Editing an antibody Fv against a YdhG-like protein

Our target is a YdhG-like domain-containing protein from Chitinophagaceae.

Target sequence: MKSNTKVATSIDAYLEEVPEIPRKTLQKIRRTIRAAAPNATELISYQIPTFKQEYSLIAFAAFKNHCSVFTMSDAVMATLAKDLEPYDCKGITIHFPLDKALPAPLLKKIVQLRLVEDATRALTRDSKKKKK

Starting Fv, with each chain numbered sequentially: VH: EVQLVQSGAEVKKPGSSVKVSCKASGGTLYNYIINWVRQAPGQGLEWMGGINLIIGKTNYAQKFQGRVTITADESTSTAYMELSSLRSEDTAVYFCAREFLYDWPDEYIWGQGTMVTVSS VL: QSVLTQPPSASGTPGLRVTISCSGSSSKIDFQTFNWYQHLPGTAPKLLIHSNNRRPSGVPDRFSGSKSGTSASLAISGLQSEDEADYYCAAVNISSNTTVFGGGTKLTVL

All the structures and changes in binding here come from computation, and none has been measured.

Design 1. We begin with VH I33W in CDR-H1, where the isoleucine rests against target Tyr46. Predicted binding is about the same, so the starting design remains the current lead. The tryptophan keeps that contact and also reaches target Gln47. There seems to be room for a larger side chain, but little to gain by filling it.

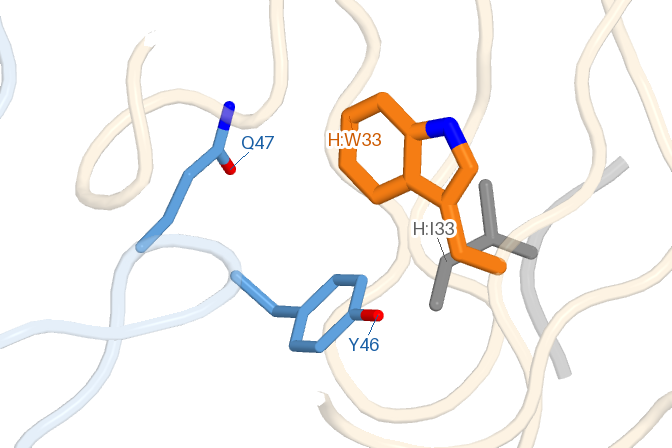
VH I33W beside target Tyr46 and Gln47, with the old side chain in gray, the new one in orange and the target's residues in blue. In every panel, a dashed line is a polar contact in that particular model; the text goes by what most predictions agree on, which may be fewer bonds.

Design 2. Next is VL I94L in CDR-L3. The isoleucine lies against target Ser45, and its backbone hydrogen-bonds to that of target Tyr46. This design is predicted to bind more tightly and becomes the current lead. Leucine gives up the Ser45 contact, but its backbone now pairs with both target Tyr46 and Gln47. VH Asn52 and Asn59 also gain hydrogen bonds to that glutamine, while VL Ser95 loses its own. Moving the side chain's branch away from the backbone may let the loop settle better along the target.

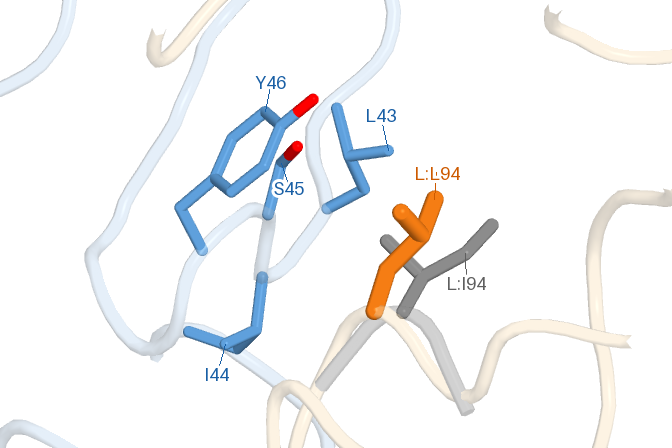
VL I94L with target Leu43, Ile44, Ser45 and Tyr46.

Design 3. VH N59Y replaces a CDR-H2 asparagine that hydrogen-bonds to target Gln47. It comes out far behind in the prediction and is dropped. The tyrosine still bonds to Gln47 and also leans on it, but VH Asn52 and VL Asn97 lose their hold on that residue. Perhaps the ring crowds a polar network that suits smaller side chains.

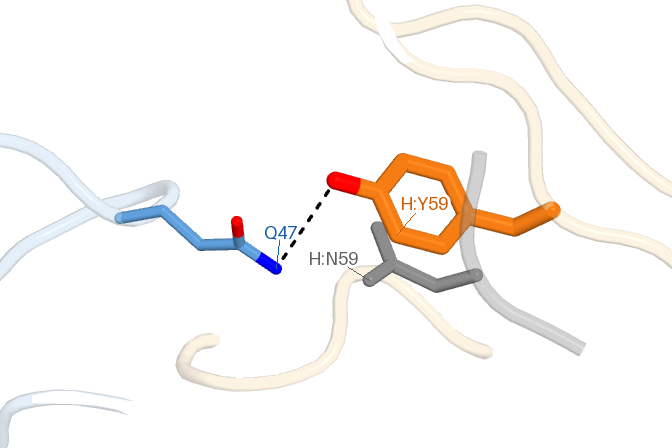
VH N59Y next to target Gln47.

Design 4. In CDR-H3 we have VH F100M, at a residue whose backbone hydrogen-bonds to target Tyr46. The prediction is essentially unchanged, and phenylalanine stays. Methionine makes the same bond, which suggests that another large hydrophobic side chain can support this backbone arrangement.

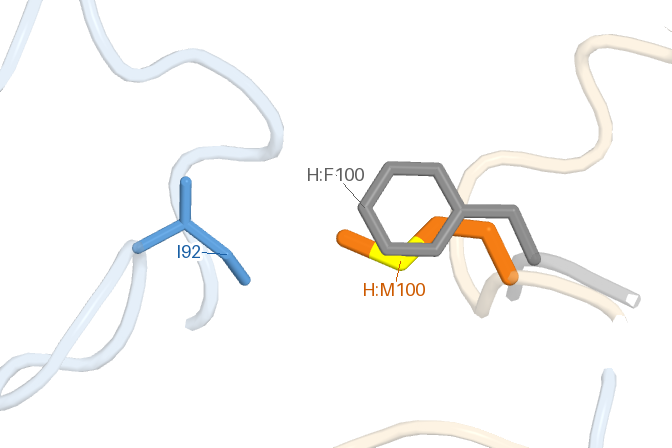
VH F100M near target Ile92.

Design 5. One residue along comes VH L101P, where the leucine touches target Tyr46 and Met72. The result is expected to be a stronger binder, and it takes over as the current lead. Proline keeps Tyr46 but lets go of Met72. Elsewhere, VH Ile54 and Ile55 reach target Ile48 and VH Glu74 forms a salt bridge with target Lys90, though VH Asn52 and Phe100 lose hydrogen bonds. Because proline restricts the backbone, it may hold CDR-H3 in a shape that seats the antibody better.

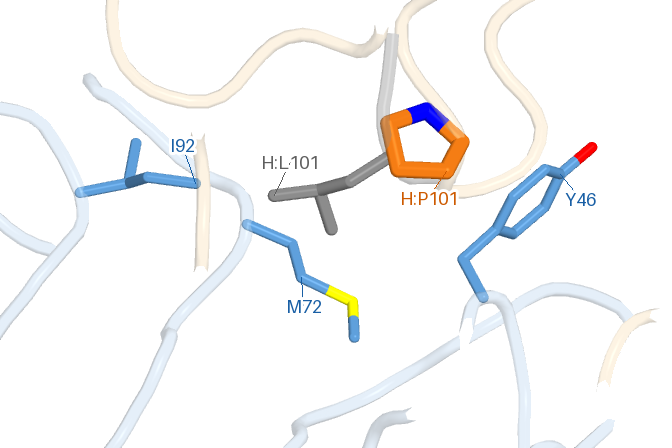
VH L101P among target Tyr46, Met72 and Ile92.

Design 6. Now consider VH W104Y, at a CDR-H3 tryptophan that lies against target Arg121. It finishes level with the current lead in the prediction and is not kept. Tyrosine preserves the contact and adds a hydrogen bond to the arginine. Either aromatic ring seems adequate, and the new bond may only replace one with water.

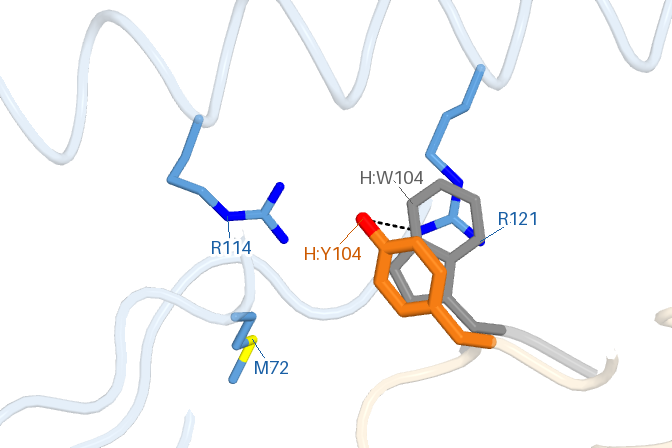
VH W104Y with target Met72, Arg114 and Arg121.

Design 7. Here we have VH N31Y + VL S95A. In CDR-H1, the asparagine touches target Ile92 and hydrogen-bonds to target Thr93. In CDR-L3, the serine touches target Thr9 and bonds to the backbone of target Ala8. The design is predicted to bind more weakly, so neither edit goes forward. The tyrosine sits against target Gly91 and Ile92 and the alanine still meets Thr9, but the hydrogen bonds are gone. Losing them is a plausible cost, though we cannot divide the blame between the edits.

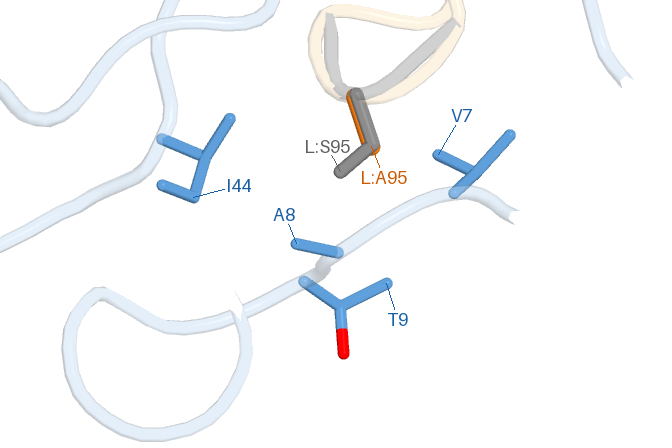
VL S95A beside target Val7, Ala8, Thr9 and Ile44.

Design 8. VL S96I changes a CDR-L3 serine that contacts target Val7 and bonds through its backbone to target Gln47. We get a design expected to be a much weaker binder, and the serine stays. Isoleucine still meets Val7, but the bond to Gln47 disappears, as does the one from VH Asn59. VH Ile54 and Ile55 also leave target Ile48. A bulkier, wholly nonpolar side chain here may shift both chains on the target.

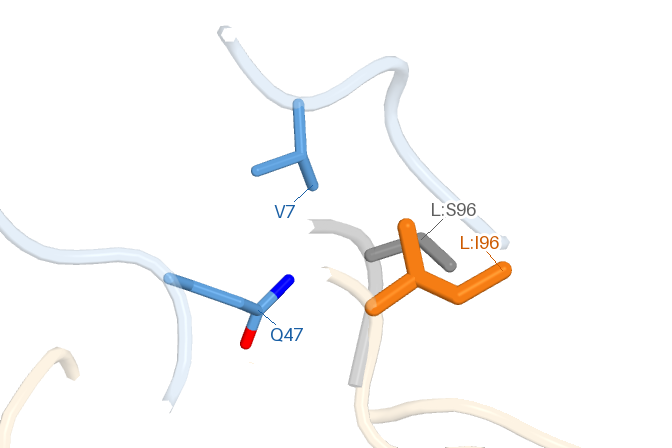
VL S96I with target Val7 and Gln47.

Design 9. Over in CDR-L2, VL S57Q alters a serine with no consistent target contact. Predicted binding hardly moves, and the current lead stands. The longer glutamine only grazes target Lys128, probably too loosely to matter.

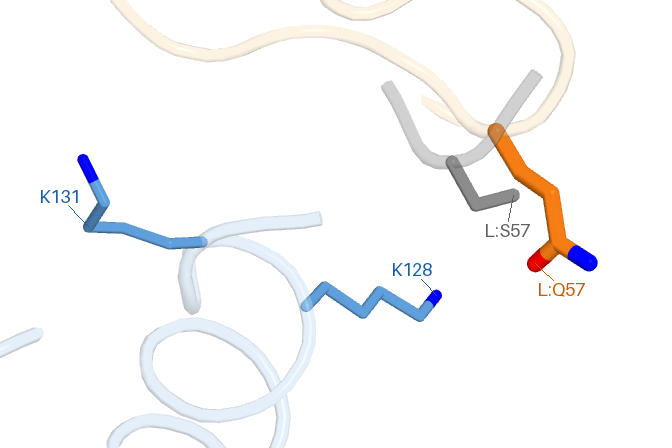
VL S57Q near target Lys128 and Lys131.

Design 10. Next we take VH I54L + VH Y102D. The CDR-H2 isoleucine rests on target Ile48 and Phe70, and the CDR-H3 tyrosine on target Ser56, Met72 and Ile92. This design comes out ahead in the prediction, and both edits join the current lead. Leucine keeps the same hydrophobic partners. Aspartate trades the ring's contacts for a backbone pairing with Ser56 and a salt bridge to target Arg121, while VH Asn52 regains its bond to target Gln47. Matching the arginine's charge is an appealing explanation, but neither edit is tested alone, so the credit belongs to the pair.

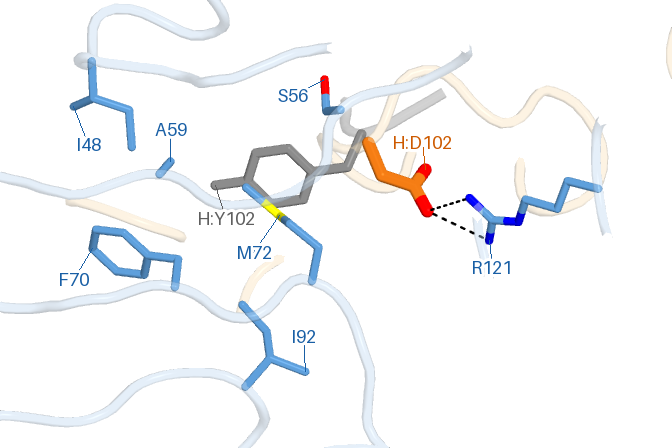
VH Y102D with target residues including Ser56, Met72, Ile92 and Arg121.

Design 11. VH I51Y sits in CDR-H2, at a position with no lasting contact with the target. It is predicted to bind about as tightly as the current lead and is set aside. The tyrosine finds no partner either, which likely explains the lack of change.

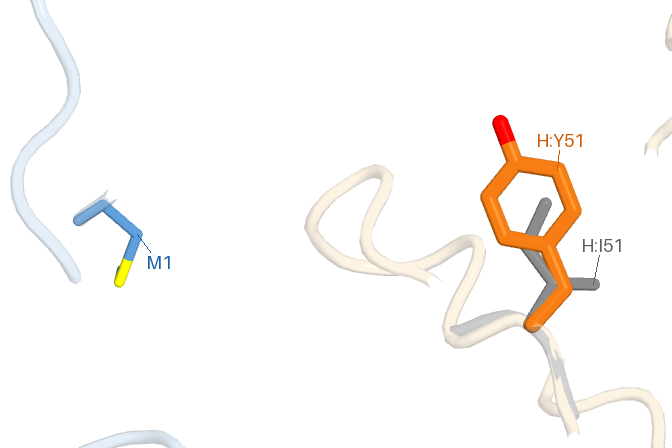
VH I51Y shown with target Met1.

Design 12. In CDR-H1, VH Y30K replaces a tyrosine lying over target Lys90 and Gly91. The prediction puts this design far behind, so the tyrosine remains. The new lysine only brushes those residues, and contacts lapse between VH Leu54 and target Ile48, VH Phe100 and target Ile92, and VH Asp103 and target Ser56. A flat ring can lie along a lysine's hydrocarbon stem, whereas another lysine brings a like charge. Lost packing and repulsion probably both contribute.

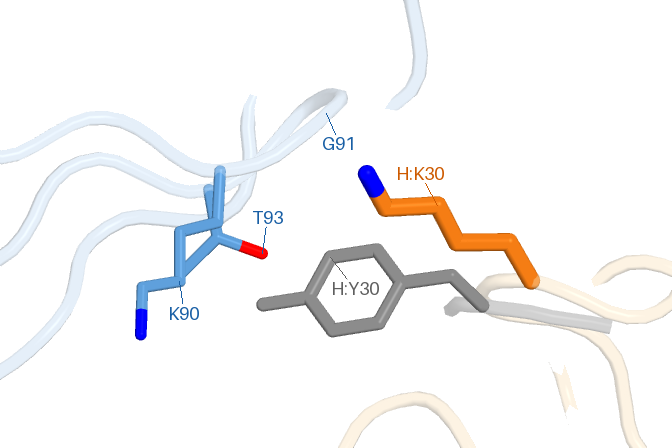
VH Y30K beside target Lys90, Gly91 and Thr93.

Design 13. We return to CDR-L3 for VL S96T, where the serine in the current lead touches target Val7. Neither a stronger nor a weaker binder is expected, and the edit is left out. Threonine keeps Val7 and makes a backbone hydrogen bond to target Gln47. Since threonine branches just as isoleucine does, the trouble in design 8 more likely comes from extra bulk or the missing hydroxyl than from branching.

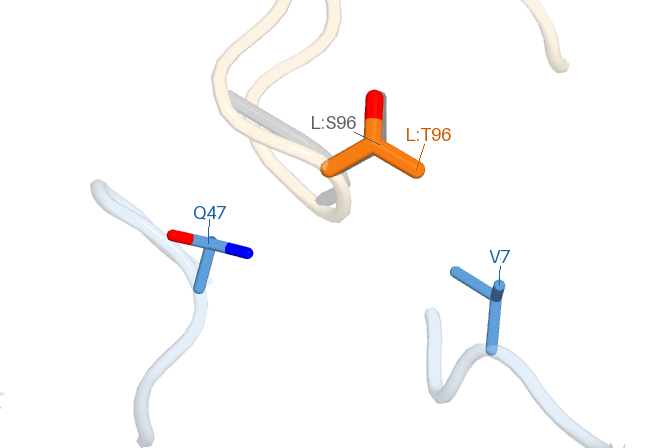
VL S96T next to target Val7 and Gln47.

Design 14. VH W104Y comes up again, now with VH Asp102 nearby and the tryptophan against target Tyr55 and Arg121. The prediction is roughly a tie, so tryptophan stays. Tyrosine keeps both partners, again suggesting that either ring serves.

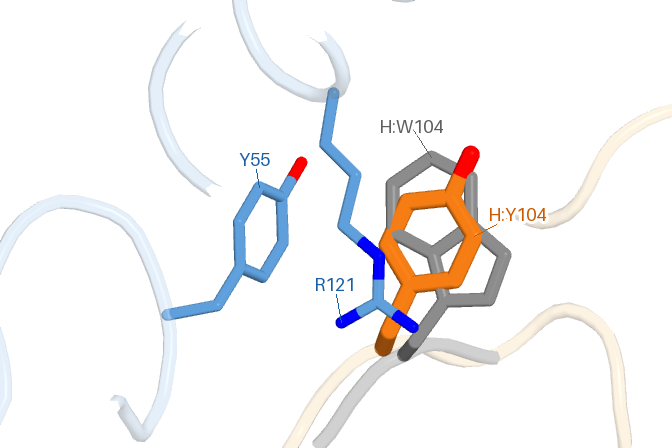
VH W104Y with target Tyr55 and Arg121.

The best overall is therefore design 10, which carries VH I54L + VH L101P + VH Y102D + VL I94L. It is predicted to bind far more tightly than the starting design, and its interface is modelled with confidence.

Final sequence: VH: EVQLVQSGAEVKKPGSSVKVSCKASGGTLYNYIINWVRQAPGQGLEWMGGINLLIGKTNYAQKFQGRVTITADESTSTAYMELSSLRSEDTAVYFCAREFPDDWPDEYIWGQGTMVTVSS VL: QSVLTQPPSASGTPGLRVTISCSGSSSKIDFQTFNWYQHLPGTAPKLLIHSNNRRPSGVPDRFSGSKSGTSASLAISGLQSEDEADYYCAAVNLSSNTTVFGGGTKLTVL

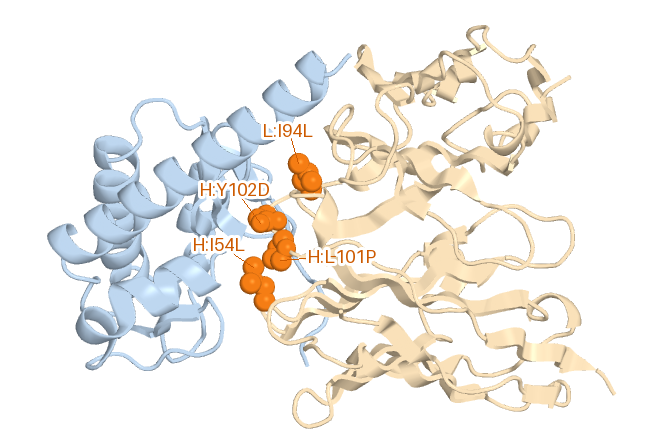
The whole final complex, with the target in pale blue, the binder in pale orange and the side chains that differ from the start as orange spheres.

So what does this target want? The predictions favor a binder organized around target Tyr46 and Gln47. VL Leu94 pairs with their backbone, VH Ile33, Glu99 and Pro101 surround the tyrosine, and the small amides of VH Asn52 and Asn59 bond to the glutamine. Leucine is preferred to isoleucine at VL 94, and proline to leucine at VH 101.

Around that center, the favored design sets aliphatic side chains at VH 54 and 55 against target Ile48, Phe63 and Phe70. Aspartates at VH 102 and 103 face target Arg121 and Lys52, although the first is tested only alongside another edit and the second is never varied. The predictions also favor keeping tyrosine at VH 30, an aromatic ring at VH 104, serine or threonine at VL 96, and hydrogen-bonding side chains at VH 31 and VL 95, judged as a pair.

They argue against a bulky ring at VH 59, a larger hydrophobic residue at VL 96, and a positive charge at VH 30 facing target Lys90. Enlarging a residue at VH 33, VH 51 or VL 57 brings no predicted gain.